# Side-chain substitutions in an antibody against a bacterial DUF1330 protein

The target is a bacterial DUF1330 domain-containing protein.

Target sequence: MAKAYIIGQVTVHNPEGYTKYSQHVPATLAQYGGKYLVRGGDCTQLEGTAQGNRRVVIEFASREAAQTWYNSPEYQAILPHRKANSEGHIALVDGFEG

Starting antibody Fv, numbered sequentially along each chain: VH: QVQLVQSGAEVKKPGASVKVSCKASGYTFTDFFIHWVRQAPGQGLEWMGYIDPFDGDTSYHQNFKDRVTMTRDTSISTAYMELSRLRSDDTAVYYCARTAVMTKGEYGMGIWGQGTTVTVSS VL: DIVMSQSPSSLSASVGDRVTITCKSSQSLSVEGSELYFLAWYQQKPGKSPKLLIYWASRRASGVPDRFSGSGSGTDFTLTISSLQPEDFATYYCQQDLDDDTFGQGTKLEIK

Predicted starting complex, target first:
């Protein structure tokens, strides 16, 4: 099975409110098999216009695992904190297997 | 095994400061928040705040906001709580705790340090 | 702050009894559209660190006996011990983590 990735490009408007989301994300990932590869690390924009000031990459064993996590009751319970305190793009992308 | 080990007991005078350490092992220190909770003798649990060890971001309960500082040193996987301008009613056991147990995705403070007794007396 | 009120403050019971402890919050512990509640229960024995029993109001933590159960919704939550054992005499705390953590004042469970 090809791995799959959640790629997030968000701008955090209210860091205090965003923390109510971010403090719980690791537990949802532990429950559903996700692993942070990038978690808000420093970003150097090499070309183009930046899309968000916080970047995340989360690895899952499969597209189905990532979908299960995203749609899970646990993740959906904390998701409103992200939406209220940030803007941006969240995508699910298949990994390359060759 | 996942473990939080705290520094030893402290005896302080009113007006002094205390800095309690909490050393983590058995997991990636920066993946989980560290909470600080205290308990005065015969009293209940009182949440003081938390730190995200990844970037050092903190949130403090309003009762401690002007006297508490929470920090961490990622090179030695250690969190710190410093409480200044101590009063006799700050006498308590101070705990660090970590959210979530990795294998089950538990929500809540699943891993606790052993506690550090701080006694403030003149 | 979300205020957490436990009832009763103390309770005497015998081995084998069914015990219930309640916890009320000053506001709902869920976000809009969610059936999950940001409510946990802890057990603490004298001289020991607290131990997580229940999270999401109703899920048992690893290693917690099935005689412990949690229930409730909105602002009203209950911890039940279905058949009290000698090792269950302790103080129990509820805790919310929806908006900054706060604990209830505790319920001391003593042998009758």
């Amino acid at each position: 099975m090809a791995k799959a990735y959640i790629i997030g490009q968000v701008t955090v408007h209210n860091p205090e409110g965003y923390t109510k989301y971010s403090q719980h994300v690791p537990a949802t990932l532990a429950q559903y098999g996700g692993k942070y590869l990038v978690r808000g690390g420093d970003c150097t924009q090499l070309e183009g216009t930046a899309q968000g000031n916080r970047r995340v990459v989360i690895e899952f064993a499969s597209r189905e695992a990532a979908q299960t996590w995203y749609n899970s009751p646990e993740y959906q319970a904390i998701l409103p904190h992200r939406k209220a305190n940030s803007e941006g793009h969240i995508a699910l992308v298949d990994g390359f297997e060759g | 095994q996942v473990q939080l080990v705290q520094s030893g007991a402290e005896v302080k005078k009113p007006g002094a400061s205390v800095k309690v350490s909490c050393k983590a092992s058995g997991y990636t220190f920066t993946d989980f928040f560290i909470h600080w909770v205290r308990q005065a003798p015969g009293q209940g649990l009182e949440w003081m705040g938390y730190i995200d060890p990844f970037d050092g971001d903190t949130s403090y309960h309003q009762n401690f906001k002007d006297r508490v500082t929470m920090t961490r040193d990622t090179s030695i996987s250690t969190a710190y709580m410093e409480l200044s301008r101590l009063r006799s009613d700050d006498t308590a056991v101070y705990y660090c705790a970590r959210t979530a147990v990795m294998t089950k995705g538990e929500y809540g403070m699943g891993i606790w340090g052993q506690g550090t007794t701080v006694t403030v007396s003149s | 702050d979300i205020v957490m009120s436990q009832s009763p403050s103390s309770l005497s019971a015998s081995v084998g009894d069914r015990v219930t402890i309640t916890c009320k919050s000053s506001q709902s512990l869920s976000v809009e559209g969610s059936e999950l509640y940001f409510l946990a229960w802890y057990q603490q024995k004298p001289g020991k660190s607290p131990k997580l029993l229940i999270y999401w109001a109703s899920r048992r933590a690893s290693g917690v006996p099935d005689r412990f159960s949690g229930s409730g919704s909105g602002t009203d939550f209950t911890l039940t011990i279905s058949s009290l054992q000698p090792e269950d005499f302790a103080t129990y705390y509820c805790q919310q983590d929806l908006d900054d953590d706060t604990f209830g004042q505790g319920t001391k469970l003593e042998i009758k």

All structures and binding outcomes here are computed predictions, with no experimental measurements behind them.

## Trial 1: Light-chain Arg59→Lys

In the starting design, the first parent, light-chain Arg59 in CDR-L2 formed a salt bridge with target Glu74. For this binder, Arg59→Lys was predicted to hinder binding. The variant could not be placed reliably on the target. Lysine keeps the charge, so arginine's reach or forked tip may have mattered.

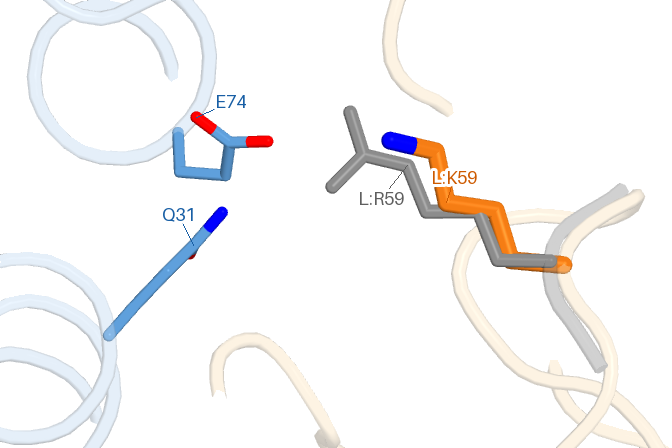
Light-chain Arg59→Lys, with the old side chain in gray, the new one in orange, and target Gln31 and Glu74 in blue. In every panel, a dashed line is a polar contact in that particular model; the text goes by what most predictions agree on, which may be fewer bonds.

## Trial 2: Heavy-chain Ala100→Leu

Heavy-chain Ala100 in CDR-H3 rested against Ala27 on a target helix. Leucine here was modelled as strongly unfavorable. No dependable binding geometry emerged, but the larger side chain plausibly lacked room so close to the helix.

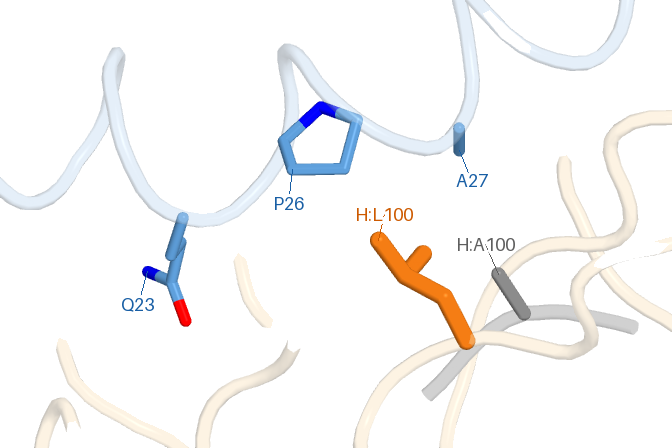
Heavy-chain Ala100→Leu with target Gln23, Pro26 and Ala27.

## Trial 3: Heavy-chain Phe33→Glu

Heavy-chain Phe33 in CDR-H1 lay against target Thr19 and Gln23. The Phe33→Glu substitution was predicted to reduce affinity sharply. The new contacts were uncertain, though a flexible, charged side chain probably could not cover the helix as the flat ring had.

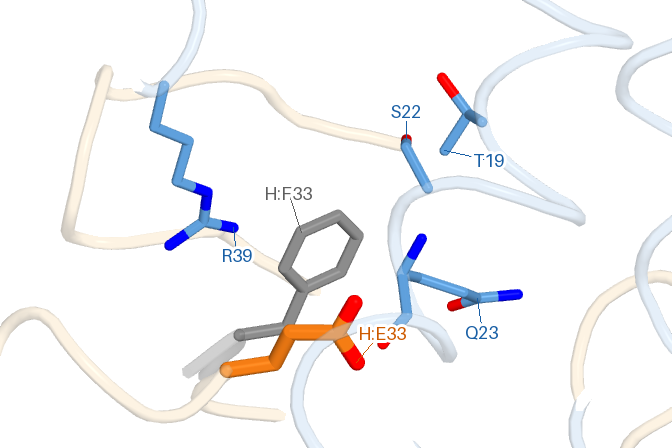
Heavy-chain Phe33→Glu with target Thr19, Ser22, Gln23 and Arg39.

## Trial 4: Heavy-chain Gly108→Ile and light-chain Asp99→Glu

Heavy-chain Gly108 in CDR-H3 had no lasting target contact, while light-chain Asp99 in CDR-L3 formed a salt bridge with target Lys20. Together, the substitutions were predicted to hinder binding severely, leaving no trustworthy model of the complex. Isoleucine may have distorted its loop, or glutamate may have misplaced the charge; their effects could not be separated.

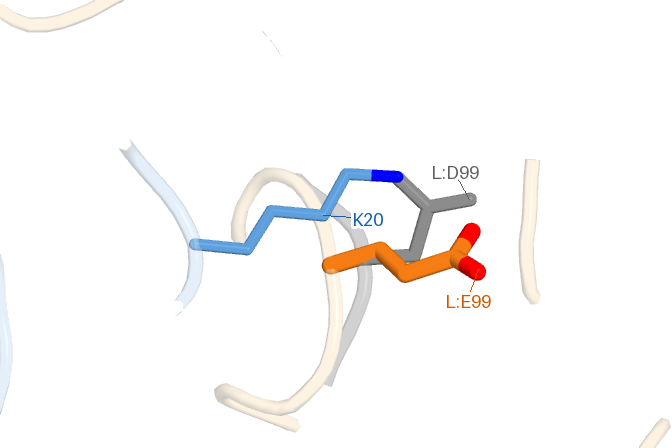
Light-chain Asp99→Glu with target Lys20, the variant overlaid on the parent's pose.

## Trial 5: Heavy-chain Tyr107→Ser

Heavy-chain Tyr107 in CDR-H3 only grazed target His24 and Ala27. Serine was computed to be highly unfavorable, and the antibody's placement became uncertain. Such faint contacts did not explain the loss, although the ring may have supported the loop's shape.

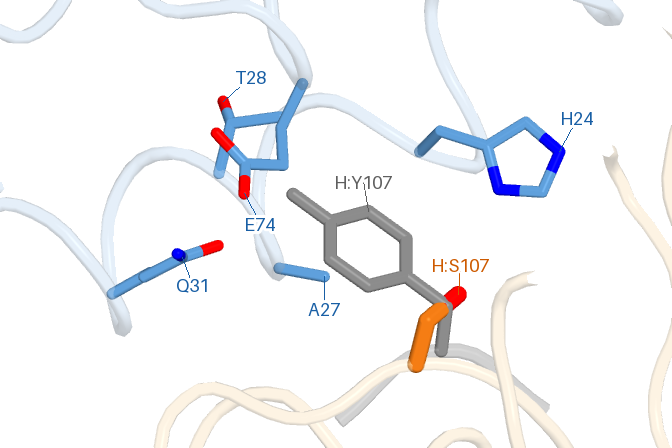
Heavy-chain Tyr107→Ser overlaid on the parent's pose, with target His24, Ala27, Thr28, Gln31 and Glu74.

## Trial 6: Heavy-chain Tyr107→Asn

The same tyrosine, lightly touching target His24 and Ala27, was next replaced by asparagine. This substitution was predicted to reduce affinity greatly, again without a reliable bound structure. Neither small polar residue could stand in for tyrosine, suggesting a need for its bulk or aromatic ring.

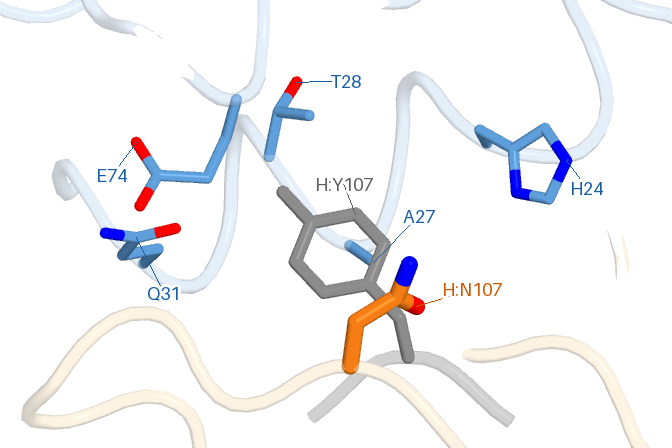
Heavy-chain Tyr107→Asn with target His24, Ala27, Thr28, Gln31 and Glu74.

## Trial 7: Heavy-chain Asp52→Gln

Heavy-chain Asp52 in CDR-H2 formed a salt bridge with Arg39 on a target strand. For this binder, glutamine was expected to hinder binding badly. Its contacts could not be established, but removing the negative charge likely deprived Arg39 of a partner that mattered in this parent.

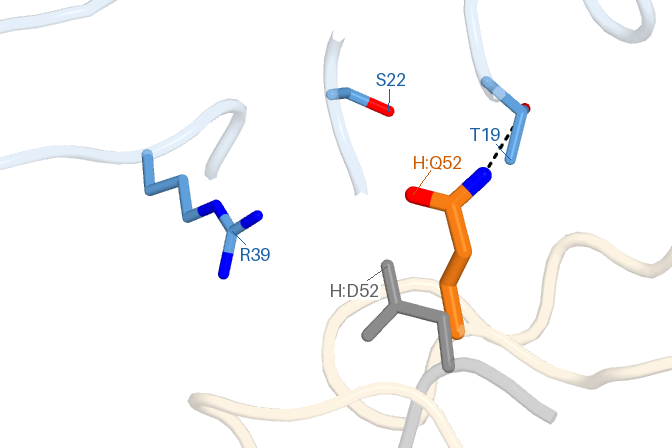
Heavy-chain Asp52→Gln with target Thr19, Ser22 and Arg39.

## Trial 8: Heavy-chain Phe54→Ser

Heavy-chain Phe54 in CDR-H2 leaned against target Arg39. The prediction for serine was unfavorable, with no clear binding orientation. An aromatic ring offers arginine a broad surface, whereas serine was perhaps too short to maintain any useful contact.

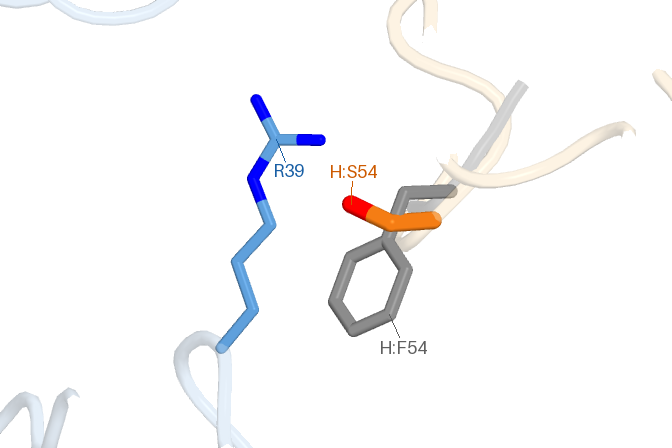
Heavy-chain Phe54→Ser with target Arg39.

## Trial 9: Heavy-chain Asp52→Gln and light-chain Arg59→Tyr

Heavy-chain Asp52 and light-chain Arg59 formed salt bridges with target Arg39 and Glu74, respectively. The paired substitutions were predicted to reduce affinity steeply, and the complex could not be modelled convincingly. Both removed a complementary charge, but Asp52→Gln had been very costly alone, so tyrosine's effect remained unknown.

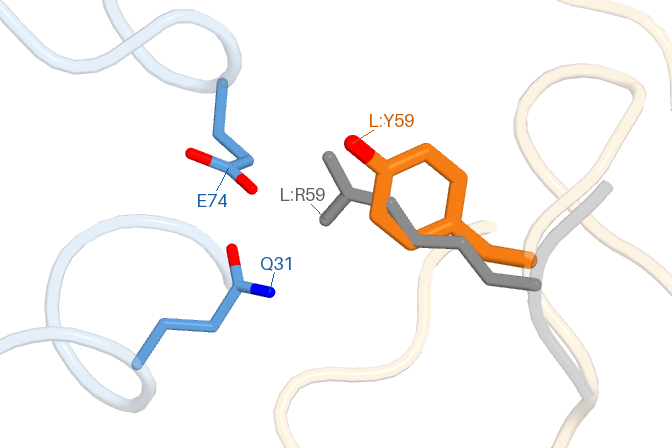
Light-chain Arg59→Tyr with target Gln31 and Glu74.

## Trial 10: Light-chain Trp56→His

Light-chain Trp56 in CDR-L2 pressed against target Glu74. Histidine here was predicted to hinder binding.

The smaller ring only brushed Glu74. Light-chain Val31 gained contact with target His81, and the light-chain Asp97 backbone hydrogen-bonded to target His24. However, heavy-chain Phe32 lost target Pro26, while heavy-chain Phe33 and Tyr50 lost target Thr19. Tryptophan's bulk may therefore have helped seat both chains.

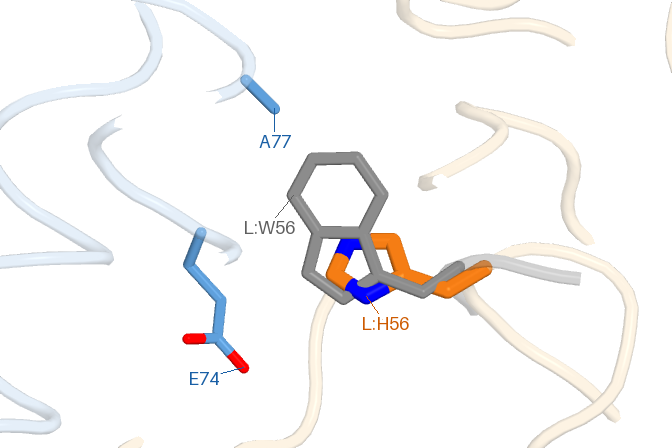
Light-chain Trp56→His with target Glu74 and Ala77.

## Trial 11: Light-chain Val31→Thr

The parent was still the starting design, where light-chain Val31 in CDR-L1 touched target Ala77 and Pro80. Threonine was modelled as strongly favorable, and this variant became the parent.

Thr31 kept the Pro80 contact and hydrogen-bonded to the backbone of Ala77. Threonine resembles valine with one methyl exchanged for a hydroxyl, so it probably added the bond with little disturbance to the fit.

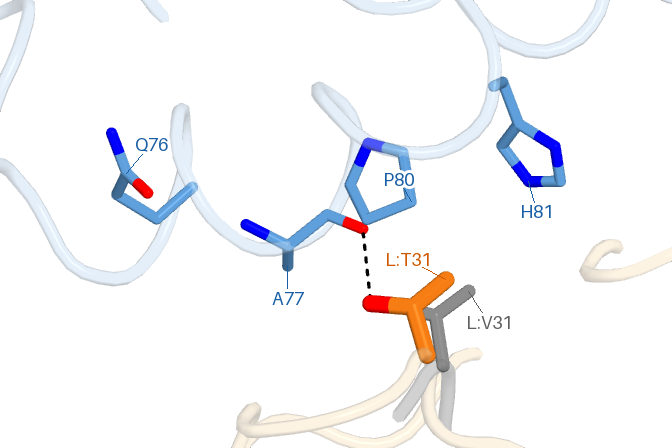
Light-chain Val31→Thr with target Gln76, Ala77, Pro80 and His81.

## Trial 12: Light-chain Phe38→Tyr

Light-chain Phe38 in CDR-L1 sat against target Ala77 and Ile78. The Phe38→Tyr substitution was predicted to reduce affinity far below that of the new parent.

Tyrosine contacted target His24 and Ile78 and hydrogen-bonded to the Ala77 backbone. Meanwhile, heavy-chain Tyr50 lost its hydrogen bond to target Thr19, heavy-chain Val101 parted from target Ala27, and light-chain Trp56 from Ala77. Accommodating the hydroxyl apparently cost more elsewhere than the new bond returned.

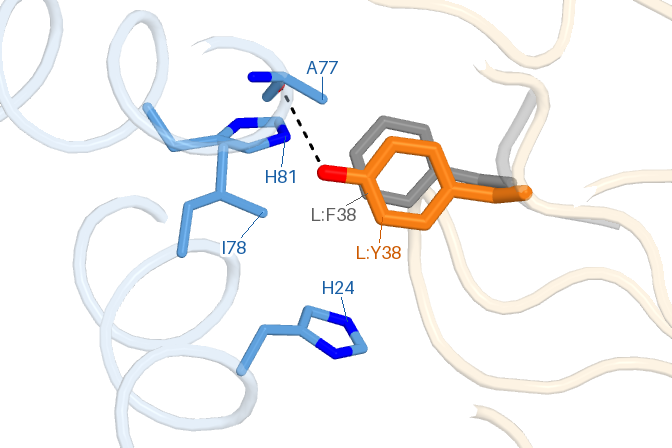
Light-chain Phe38→Tyr with target His24, Ala77, Ile78 and His81.

## Trial 13: Heavy-chain Glu106→Tyr

Heavy-chain Glu106 in CDR-H3 made only glancing contact with target Ala27. For this binder, tyrosine was predicted to hinder binding. It too scarcely reached Ala27, while light-chain Asp99 gained packing against target Lys20. These contacts did not explain the decline.

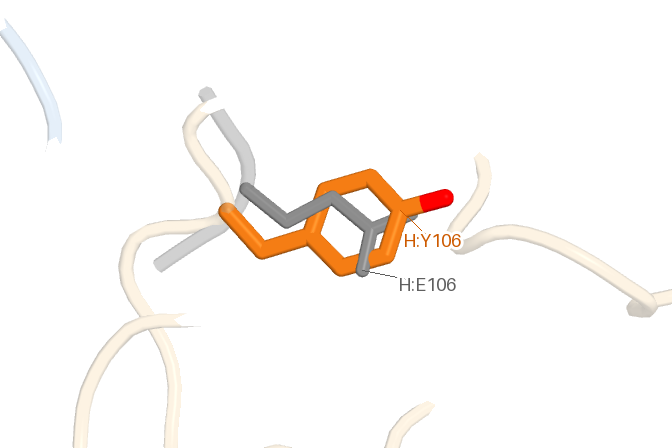
Heavy-chain Glu106→Tyr, with no target residue near enough to draw.

## Trial 14: Heavy-chain Asp55→Glu

Heavy-chain Asp55 in CDR-H2 had no consistent contact with the target. Glutamate was computed to be favorable and joined light-chain Thr31 in the parent.

Glu55 formed a salt bridge with target Arg54, probably because its extra methylene brought the charge within reach. Target Arg39 also changed heavy-chain partners, gaining a salt bridge with Asp31 while losing its bridge with Asp52 and its hydrogen bond to the Thr30 backbone.

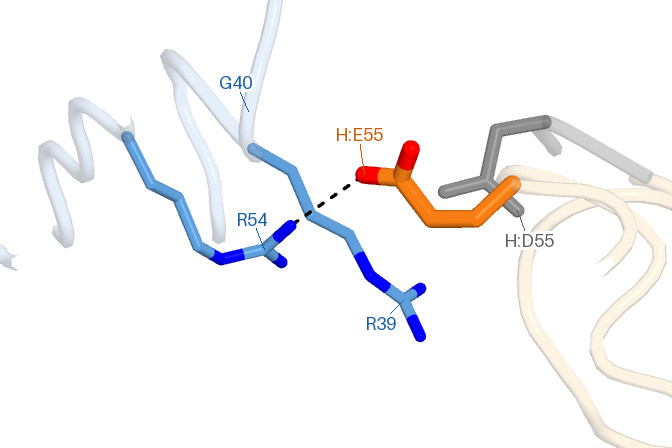
Heavy-chain Asp55→Glu with target Arg39, Gly40 and Arg54.

## Trial 15: Heavy-chain Phe54→Glu

Heavy-chain Phe54 still rested on target Arg39. The Phe54→Glu substitution was roughly neutral for predicted affinity and was not kept. Glutamate preserved the packing and added a salt bridge to Arg39, which may have offset losing the ring. Continued contact with the arginine seemed more important than aromatic character.

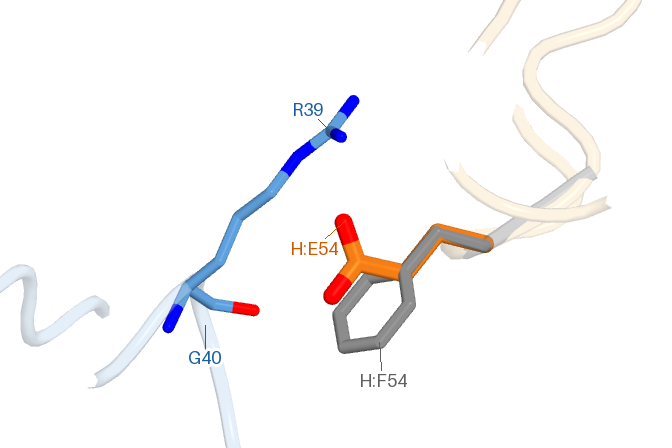
Heavy-chain Phe54→Glu with target Arg39 and Gly40.

## Trial 16: Heavy-chain His35→Thr

In the parent, heavy-chain His35 in CDR-H1 hydrogen-bonded to target Gln23. Threonine was predicted to leave binding about the same and was not carried forward.

Thr35 made no stable target contact. Heavy-chain Tyr107 traded target His24 for Ala27, Thr28 and Glu74, and light-chain Asp97 lost its hydrogen bond to His24. The gains and losses may have balanced.

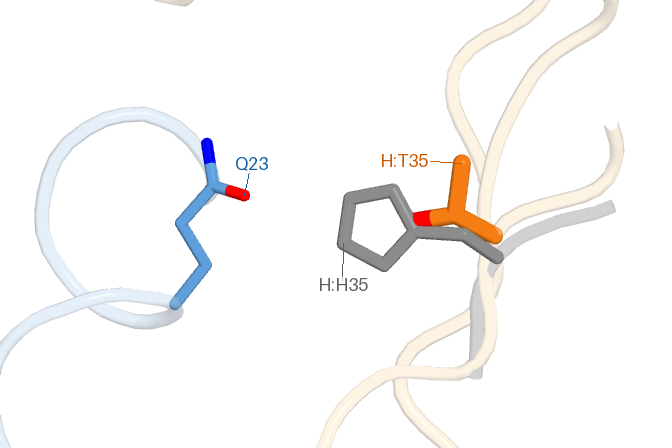
Heavy-chain His35→Thr with target Gln23.

## Trial 17: Heavy-chain Glu55→Asp and Glu106→Ser

Heavy-chain Glu55 formed a salt bridge with target Arg54, while heavy-chain Glu106 skimmed target Ala27. Together, these substitutions were predicted to reduce affinity greatly.

Asp55 lost the bridge, and Ser106 remained marginal. Target Arg39 returned from heavy-chain Asp31 to Thr30 and Asp52, and heavy-chain Ser59 lost its contacts with target Glu16. Undoing the gain of trial 14 probably explained part of the drop, though serine, never tested alone, may have contributed.

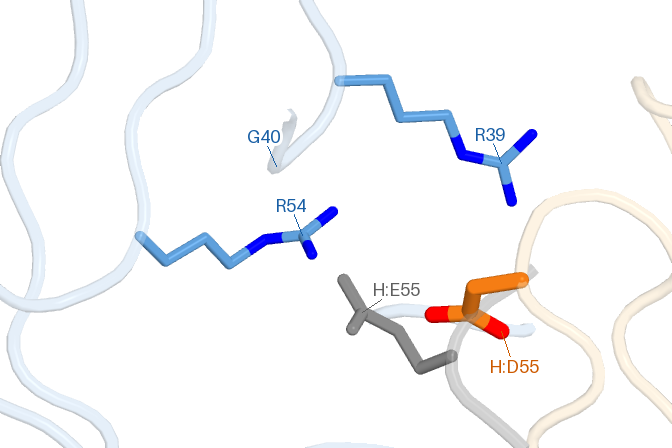
Heavy-chain Glu55→Asp with target Arg39, Gly40 and Arg54.

## Trial 18: Heavy-chain Asp31→Glu and Phe54→Asn

Heavy-chain Asp31 in CDR-H1 held target Arg39 through a salt bridge and a backbone hydrogen bond, while heavy-chain Phe54 lay against the same arginine. The pair of substitutions was modelled as favorable, and both were kept.

Glu31 retained the backbone bond but not the salt bridge, and Asn54 hydrogen-bonded to the backbone of Arg39. Light-chain Asp97 lost its hydrogen bond to target His24. The new bond may have outweighed these losses, but neither substitution could be credited individually.

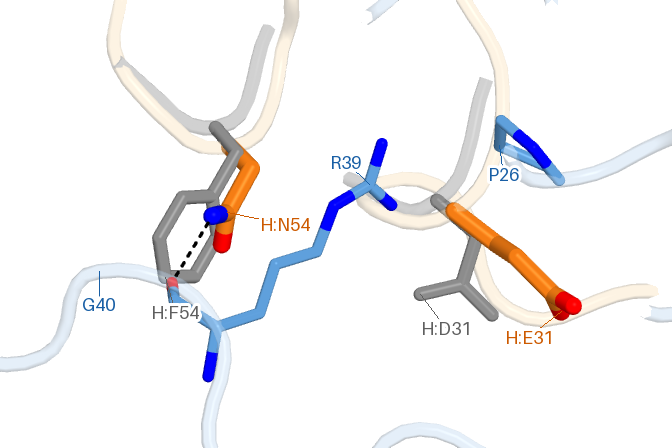
Heavy-chain Asp31→Glu and Phe54→Asn with target Pro26, Arg39 and Gly40.

## The final design and what the target favors

The best design came from trial 18 and carried light-chain Val31→Thr with heavy-chain Asp31→Glu, Phe54→Asn and Asp55→Glu. Its interface was modelled with confidence, and its predicted binding was far better than that of the starting design.

Final sequence: VH: QVQLVQSGAEVKKPGASVKVSCKASGYTFTEFFIHWVRQAPGQGLEWMGYIDPNEGDTSYHQNFKDRVTMTRDTSISTAYMELSRLRSDDTAVYYCARTAVMTKGEYGMGIWGQGTTVTVSS VL: DIVMSQSPSSLSASVGDRVTITCKSSQSLSTEGSELYFLAWYQQKPGKSPKLLIYWASRRASGVPDRFSGSGSGTDFTLTISSLQPEDFATYYCQQDLDDDTFGQGTKLEIK

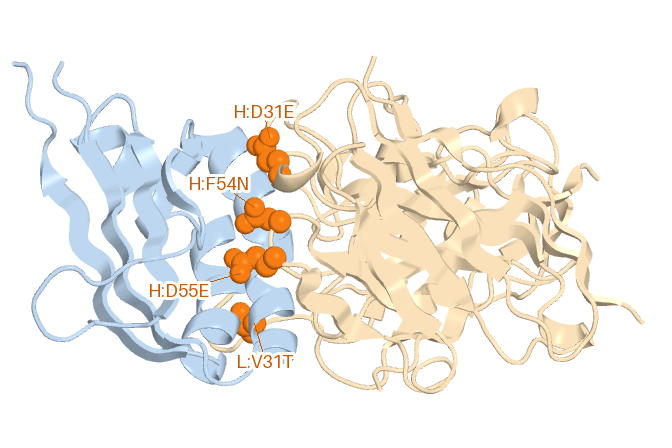
The final complex, with the target in pale blue, the antibody in pale orange, and side chains that differ from the start as orange spheres.

Along the target helix spanning Pro73 to His81, the predictions favored a small hydroxyl-bearing residue, threonine, at light-chain position 31 to bond with the target's Ala77 backbone. They also favored keeping light-chain Phe38 and Trp56 for packing, and light-chain Arg59 opposite target Glu74.

At the target's strand arginines, they favored an acid long enough to reach Arg54, heavy-chain Glu55, and hydrogen bonds to Arg39 from heavy-chain Glu31 and Asn54 together. Against the helical surface from target Thr19 to Gln31, they favored aromatic heavy-chain Phe33 and Tyr107 and a small heavy-chain Ala100, with light-chain Asp99 retained opposite target Lys20.

The predictions argued against adding bulk at heavy-chain position 100 or a hydroxyl to light-chain Phe38, and against shrinking light-chain Trp56. On the heavy chain, they also disfavored small polar replacements for Tyr107, glutamate at 33, serine at 54, tyrosine at 106, and neutralizing Asp52 while it was the charged partner of target Arg39.